How does a binder grip a surface where positive charges lie among greasy side chains? That is the problem at this site on a bacterial protein containing a polymerase beta nucleotidyltransferase domain. Its helices display arginine and lysine beside leucine, methionine and tyrosine, while a neighbouring strand and loops add acidic and hydrophobic groups.

The target sequence is: MTHLDKEAIKKDVVRCLAGAKEIRRIVVFGSFLTADAPNDIDVAVFQESKAPYLELAMKYRKMLRPVYRKIAVDVIPVRPEPEQTSFLGEIEAGEVVYER

The binder is a nanobody, numbered sequentially along its chain, and starts as: QVQLVESGGGLVQAGGSLRLSCVVSGSFKRIGNSGWYRQAPGKQRELVAAIGPTGRANYVDSVKGRFTISKDNAKKTVYLQMNSLKPEDTADYFCNLDVEDDEFIEVWGQGTQVTVSS

Folding the sequences together gives this model.
């Protein structure tokens, strides 16, 4: 049951974000991958938009509303040449759920 | 029916502080994404701060370090703490929330005026 729920959630993340053409790669990372009953899902969205990060964060949060019905979502927009961030190591260790 | 009421605006001297509140009333399951927007006279409404369901906050660069968005789910309230206010922060401030009943719907408040004098 827990394993099936995680797979469904990951598929929902990809489906919900499908309409954002700027997205190049989606990575799920953090405790969602390792915990038996995670409280939230961390989603890194690699994308090529020139829009400010605040607007991108809100855009993706709104697109991910169907996922929030199941689990709280923490979405982090990432530019192609990301600045140093404390999440970079965790993101690199994450699971790629979409890439083009 | 869900309604948002903003409060806490007013006239303040530059360098001062205000705390805006956005109280949610009505029947709903939970608040999702939350944001504060502002609109200066003759300008388009702009998002200045947002807080997601996990509590992660994001800000436009011009308010980073000065404004703090927060929420209190028990009180059904979203806050904007505004410190070190500048005349360019003068605007009508609006809260915008995702509210879940059967579906998520977007709800807007009517706004609260903030005027910062030099």
């Amino acid at each position: 049951m827990t394993h099936l729920d995680k797979e469904a959630i990951k598929k929902d993340v990809v489906r919900c974000l499908a309409g954002a053409k700027e997205i190049r790669r989606i990575v799920v990372f953090g405790s969602f991958l390792t915990a038996d009953a995670p409280n939230d899902i961390d989603v890194a969205v690699f994308q090529e938009s020139k829009a400010p990060y605040l607007e991108l964060a809100m855009k993706y949060r709104k697109m991910l509303r169907p996922v929030y019905r199941k689990i709280a979502v923490d979405v982090i927009p990432v530019r192609p040449e990301p600045e140093q961030t404390s999440f970079l190591g965790e993101i690199e260790a994450g699971e790629v759920v979409y890439e083009r | 029916q869900v309604q948002l009421v903003e409060s806490g605006g007013g006239l303040v001297q530059a360098g001062g502080s205000l705390r805006l509140s956005c109280v949610v009333s009505g029947s709903f399951k939970r608040i999702g994404n939350s944001g504060w927007y502002r609109q200066a006279p003759g300008k388009q409404r702009e998002l200045v701060a947002a807080i997601g369901p996990t509590g992660r906050a994001n800000y436009v660069d011009s308010v980073k370090g000065r404004f703090t968005i927060s929420k209190d789910n028990a009180k059904k309230t979203v806050y904007l703490q505004m410190n070190s206010l500048k005349p360019e922060d003068t605007a009508d401030y609006f809260c915008n929330l995702d509210v879940e009943d059967d579906e998520f719907i977007e709800v807007w408040g009517q706004g609260t005026q903030v005027t910062v004098s030099s």

All structures and binding outcomes here are computed from models of the complex, not measured. Each variant is compared with the parent sequence, the best design up to that point.

What does N58→F/E100→V/F104→W do to the starting design? It scores far below it. In the parent sequence, N58 in CDR2 hydrogen-bonds to target R61, while in CDR3, E100 grazes target R69 and F104 rests against target R65, Y68 and R69. The variant has no reliable modelled placement, so its contacts cannot show which edit is responsible.

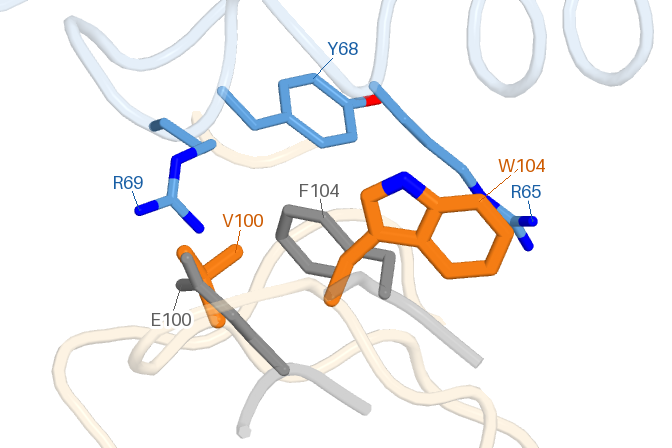
F104→W/E100→V near target R65, Y68 and R69, with old side chains gray, new ones orange and target residues blue. Throughout, dashed lines are the polar contacts of just the one model drawn; the description keeps to bonds found in a majority of the models.

How does N58→G/E103→D/F104→D fare? It comes out behind in the prediction. G58 cannot make the hydrogen bond to target R61, the shorter D103 loses the salt bridge to target R69, and D104 packs against target R65 alone. Acidic side chains apparently need reach as well as charge here, though the three effects are entangled.

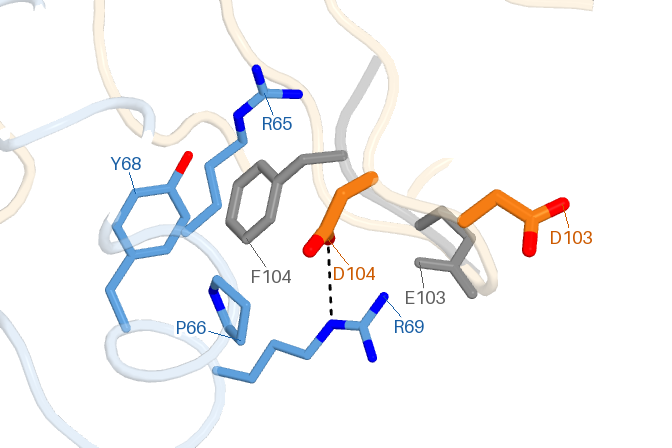
F104→D/E103→D near target R65, P66, Y68 and R69.

And N96→Y/E100→L, both in CDR3? This variant is superior by the score and becomes the parent sequence. N96 hardly reaches target K62, whereas Y96 lies against target M58 and K62 and hydrogen-bonds to R65. L100 still only skims target R69, and binder E106 shifts its salt bridge from target K62 to R65. Tyrosine, with a ring for packing and a hydroxyl for bonding, is the likelier contributor, but neither edit is tested alone.

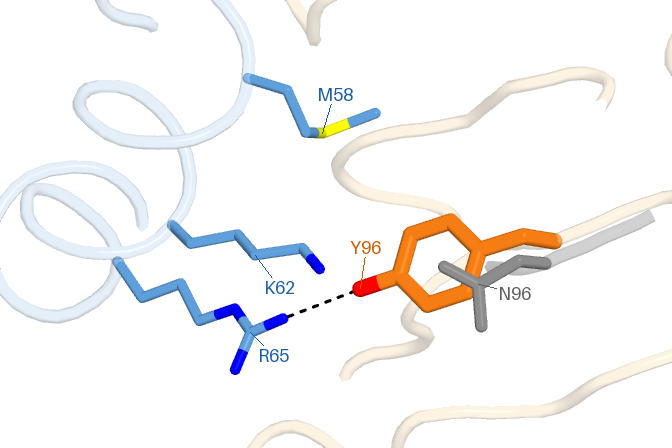
N96→Y near target M58, K62 and R65.

What follows from T54→N/Y59→M in CDR2? The pair is predicted to diminish binding sharply. T54 sits against target A72, V73 and D74; the more polar N54 keeps only D74 and adds D40. M59 loses a faint contact with target L54. Binder N33, R56 and N58 all lose their hydrogen bonds to target R61, suggesting that the disturbance spreads beyond the edited positions.

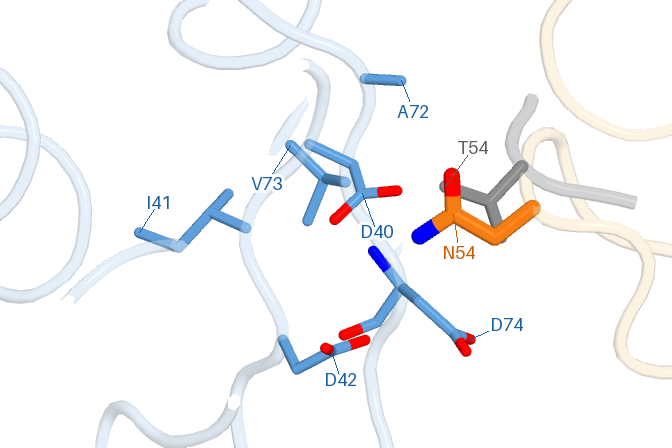
T54→N near target D40, A72, V73 and D74.

Where does Y96→S/E103→M/F104→K land? Far below the parent sequence by the score. Neither S96 nor K104 holds a lasting contact, so both aromatic contacts around target R65 vanish. M103 touches target R69 but cannot form a salt bridge. Serine is probably too short, and lysine may be repelled by the target's arginines.

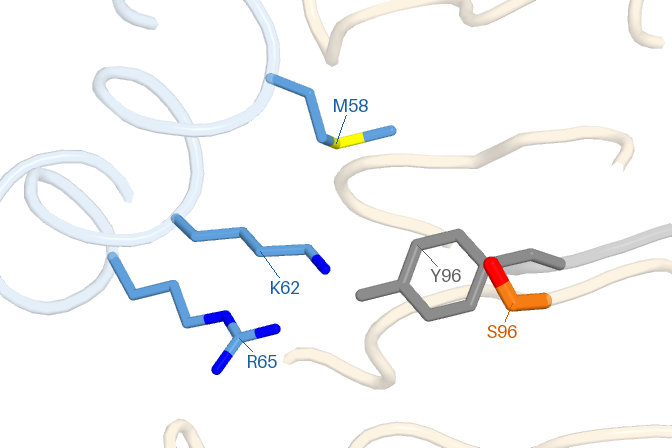
Y96→S near target M58, K62 and R65.

How does S34→N/D102→N/F104→M compare? It comes out far behind in the prediction. In the parent sequence, S34 in CDR1 brushes target M58, D102 makes a backbone hydrogen bond with target R69, and F104 covers target R65 and Y68. The modelled placement of the variant is too uncertain to say what replaces these contacts.

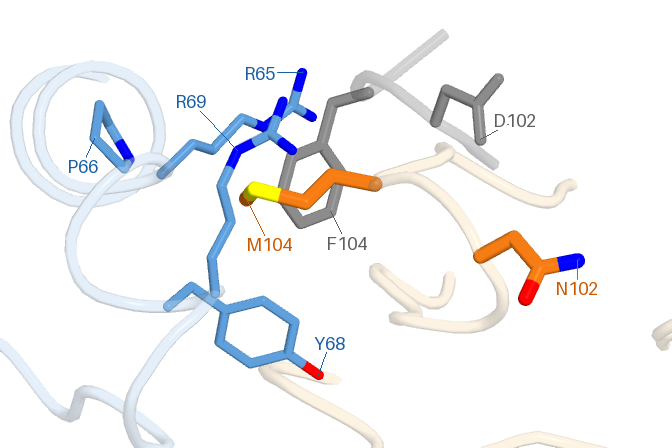
F104→M/D102→N near target R65, P66, Y68 and R69.

What is the effect of N58→D/F104→S? The variant is inferior by the score. D58 turns the hydrogen bond with target R61 into a salt bridge but no longer packs on target Y53. The small S104 scarcely reaches the target. Any benefit from the new charge pair seems insufficient to offset the lost packing.

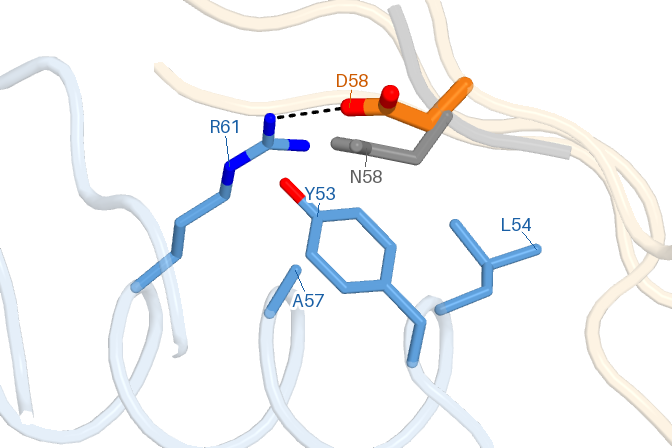
N58→D near target Y53, L54, A57 and R61.

What about Y59→H/L100→F/D102→N? Together they are predicted to diminish binding greatly. H59 remains marginal, and F100 now packs on target R69, but N102 lacks the backbone hydrogen bond to that arginine. Binder T54 also leaves target A72 and V73, and binder N33 loses its bond to the backbone of target R61. Several new contacts appear, evidently without compensating.

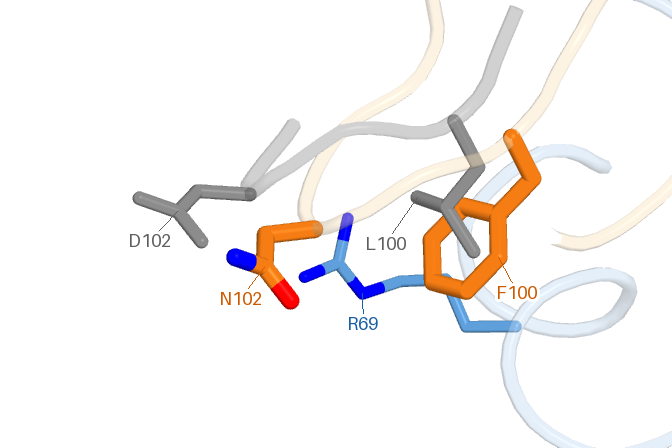
D102→N/L100→F near target R69.

What does F104→N do on its own? It scores far below the parent sequence. The phenylalanine ring lies against target R65 and Y68, while asparagine only grazes R65 and R69, and binder N33, T54 and Y96 lose contacts too. This single edit shows that position 104 matters, probably because a flat ring covers arginine and tyrosine side chains as a small amide cannot.

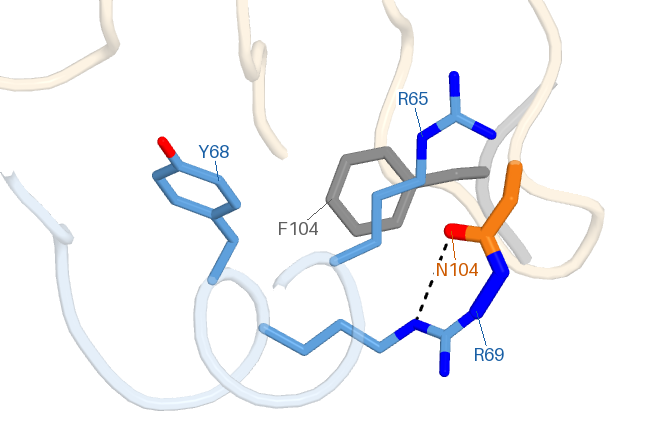
F104→N near target R65, Y68 and R69.

How do the CDR1 and CDR2 edits G32→I/N33→Q/P53→I turn out? They come out ahead in the prediction, and all three are carried forward. Where glycine makes no stable contact, I32 packs on target R65 and Y68. The longer Q33 hydrogen-bonds to the target backbone at M58 instead of R61 and packs against both. I53 keeps proline's contact with target Y68 and adds A72. Binder T54 gains a hydrogen bond to target D74 while leaving A72 and V73. Added nonpolar coverage plausibly helps, but this variant cannot divide the credit.

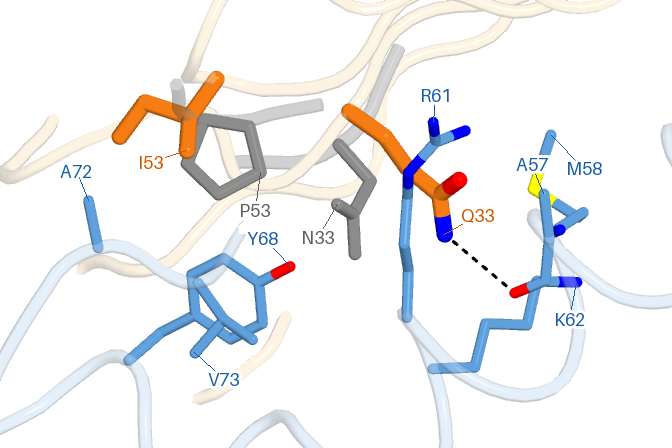
N33→Q/P53→I near target M58, R61, Y68 and A72.

What happens with D102→G? It scores about level with the parent sequence, which is retained. Glycine keeps the hydrogen bond to target R69, because the binder's backbone makes it. The acidic side chain therefore seems dispensable.

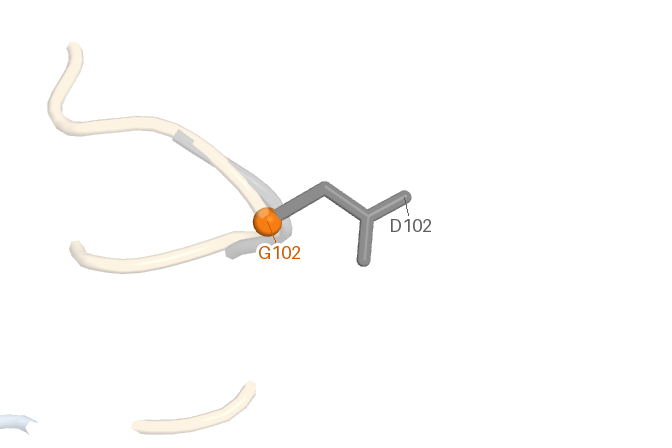
D102→G, with no target residue close enough to be drawn.

How does Y96→F/D98→E/L100→D perform? It is predicted to diminish binding. F96 keeps target M58 but loses K62. E98 preserves the salt bridge to target R65 and adds packing, and D100 forms a new bridge to target R69. However, binder D102 loses its bond to that arginine, and binder R30 leaves the backbone of target Y68 and approaches the like-charged R69. An extra salt bridge may be worth less than the arrangement it displaces.

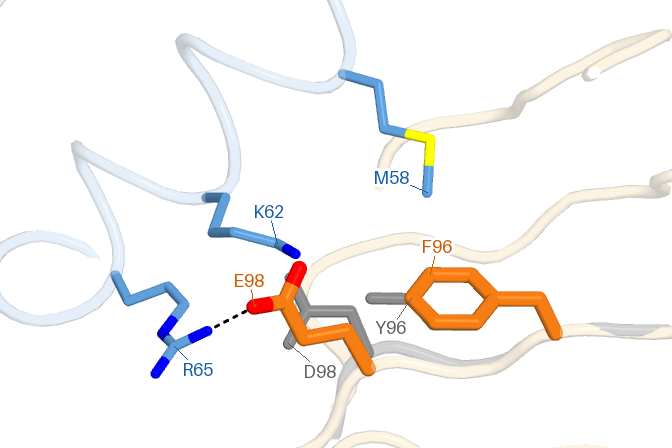
D98→E/Y96→F near target M58, K62 and R65.

What comes of I31→F in CDR1? It scores above the parent sequence and takes its place. I31 has no persistent target contact, and F31 only brushes target Y68, so the contacts do not explain the gain.

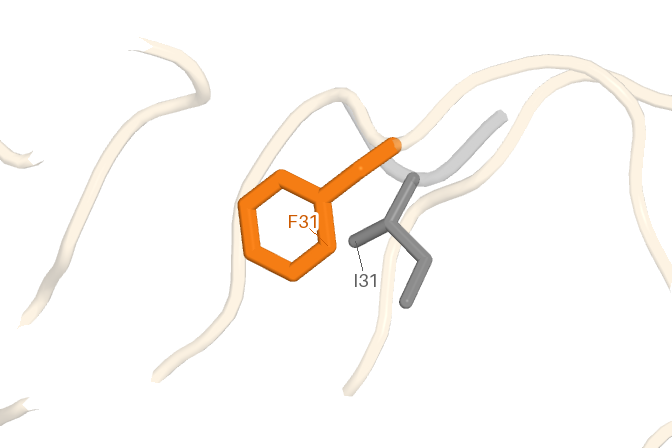
I31→F, with no target residue close enough to be drawn.

What if I32→G restores the starting residue? The variant is markedly inferior by the score. Packing from this position onto target R65 and Y68 disappears, as does the contact of binder R30 with target I71, although binder I53 and F104 move onto Y68. This isolates one of the three earlier edits: in the present sequence I32 matters greatly, probably by filling space that glycine leaves open.

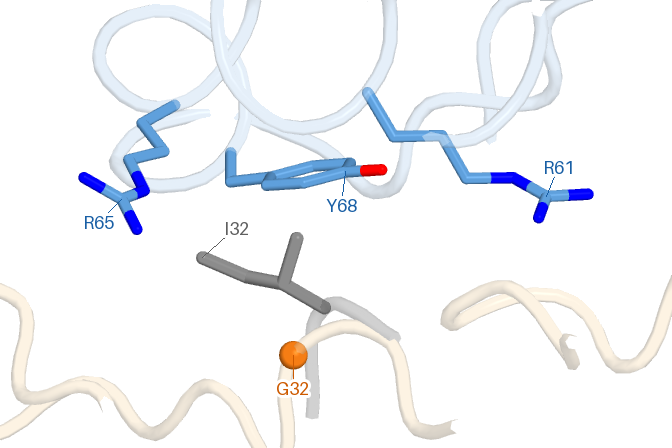
I32→G near target R61, R65 and Y68.

How does I51→V/F104→V rank? It comes out far behind in the prediction. Position 51 in CDR2 barely meets target R61 with either residue. F104 now spans target R65, P66 and R69, whereas V104 reaches only R65. Binder D102 loses its bond to target R69, and binder E106 its bridge to R65. Although position 104 is not changed alone, the result suggests that being hydrophobic is not enough there.

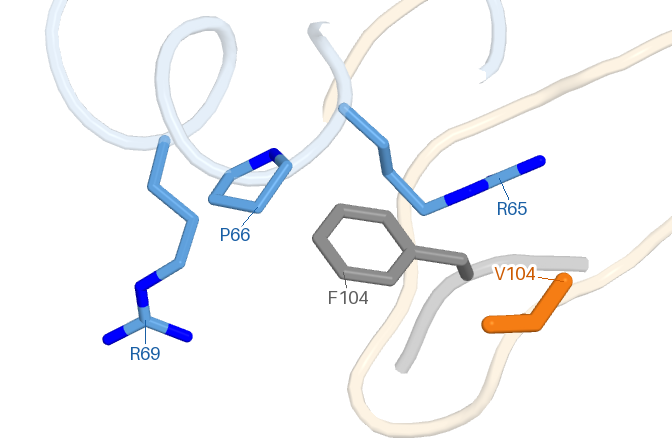
F104→V near target R65, P66 and R69.

And Y59→F? Predicted binding is essentially unchanged, and the parent sequence stays. Both rings only skim target L54, so the hydroxyl appears to contribute little.

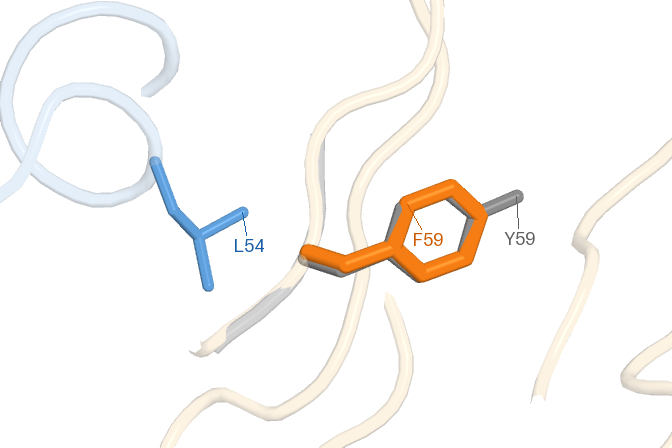
Y59→F near target L54.

What does L100→F do by itself? It scores below the parent sequence. Both side chains pack on target R69, and binder Y37 gains contact with target M58, but binder D102 loses its backbone bond to R69. That bond is also absent in the earlier variants with phenylalanine or aspartate here, so leucine may better suit the loop shape that supports it.

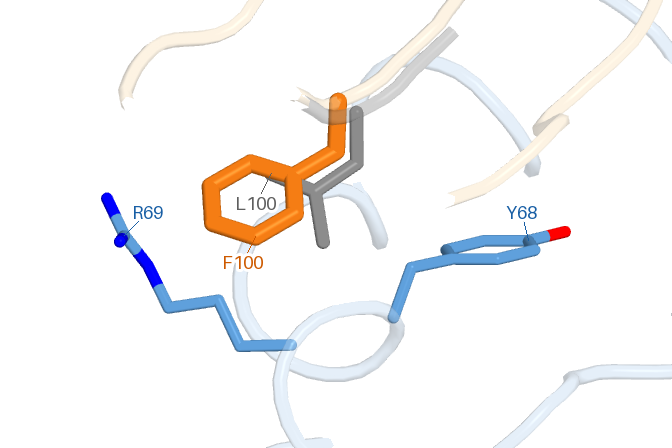
L100→F near target Y68 and R69.

What is the result of I32→L/R56→Y/E106→I? The combination is predicted to diminish binding substantially. L32 keeps target Y68 but misses R65. Y56 still packs on target I76 and F87, yet loses the salt bridge to D74 and the backbone bond to R61. I106 falls out of contact, giving up bridges to target K62 and R65. Removing charge pairs on both sides of the site is a plausible cause, though the edits are not separated.

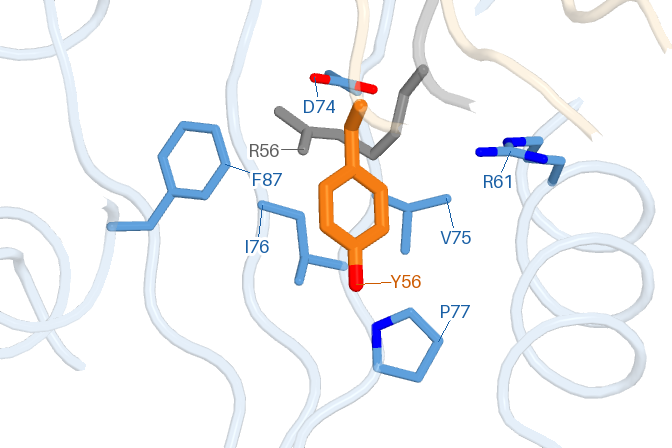
R56→Y near target R61, D74, I76 and F87.

The best design overall carries I31→F/G32→I/N33→Q/P53→I/N96→Y/E100→L. It scores far above the starting design, and its interface is predicted with confidence.

Its sequence is: QVQLVESGGGLVQAGGSLRLSCVVSGSFKRFIQSGWYRQAPGKQRELVAAIGITGRANYVDSVKGRFTISKDNAKKTVYLQMNSLKPEDTADYFCYLDVLDDEFIEVWGQGTQVTVSS

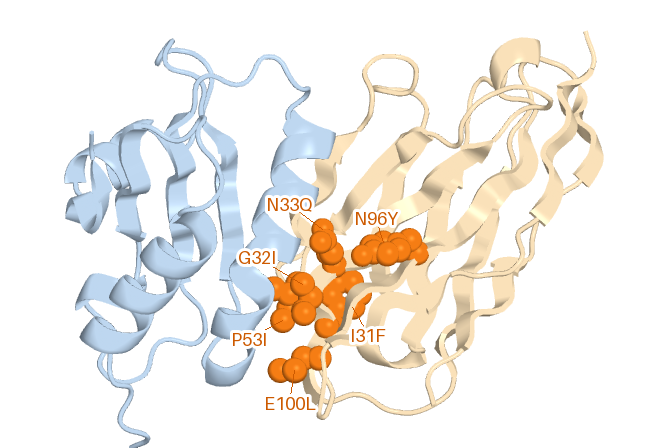
The final complex, with the target pale blue, the binder pale orange and side chains that differ from the start as orange spheres.

So what does this target want from a binder? Above all, the predictions favor nonpolar cover over the helical stretch from target R65 to R69. Single edits support phenylalanine at binder position 104, isoleucine at 32 and leucine at 100, as well as phenylalanine at 31 for reasons the contacts leave unclear. Y96, Q33 and I53 extend the packing to target M58, K62 and A72, although their benefit is seen only in combination. Framework L47, never edited, covers target L54 and M58.

Around this packing, the favored design places matched polar partners: binder D98 and E106 for target R65, E106 also for target K62, binder R56 and T54 for target D74, and binder N58 for target R61. Position 102 bonds through its backbone and tolerates glycine, while 59 accepts either tyrosine or phenylalanine.

The predictions argue against emptying position 32, putting phenylalanine at 100 or giving up packing merely to add a salt bridge. They argue most consistently against replacing F104, since every variant that does so scores below its parent sequence.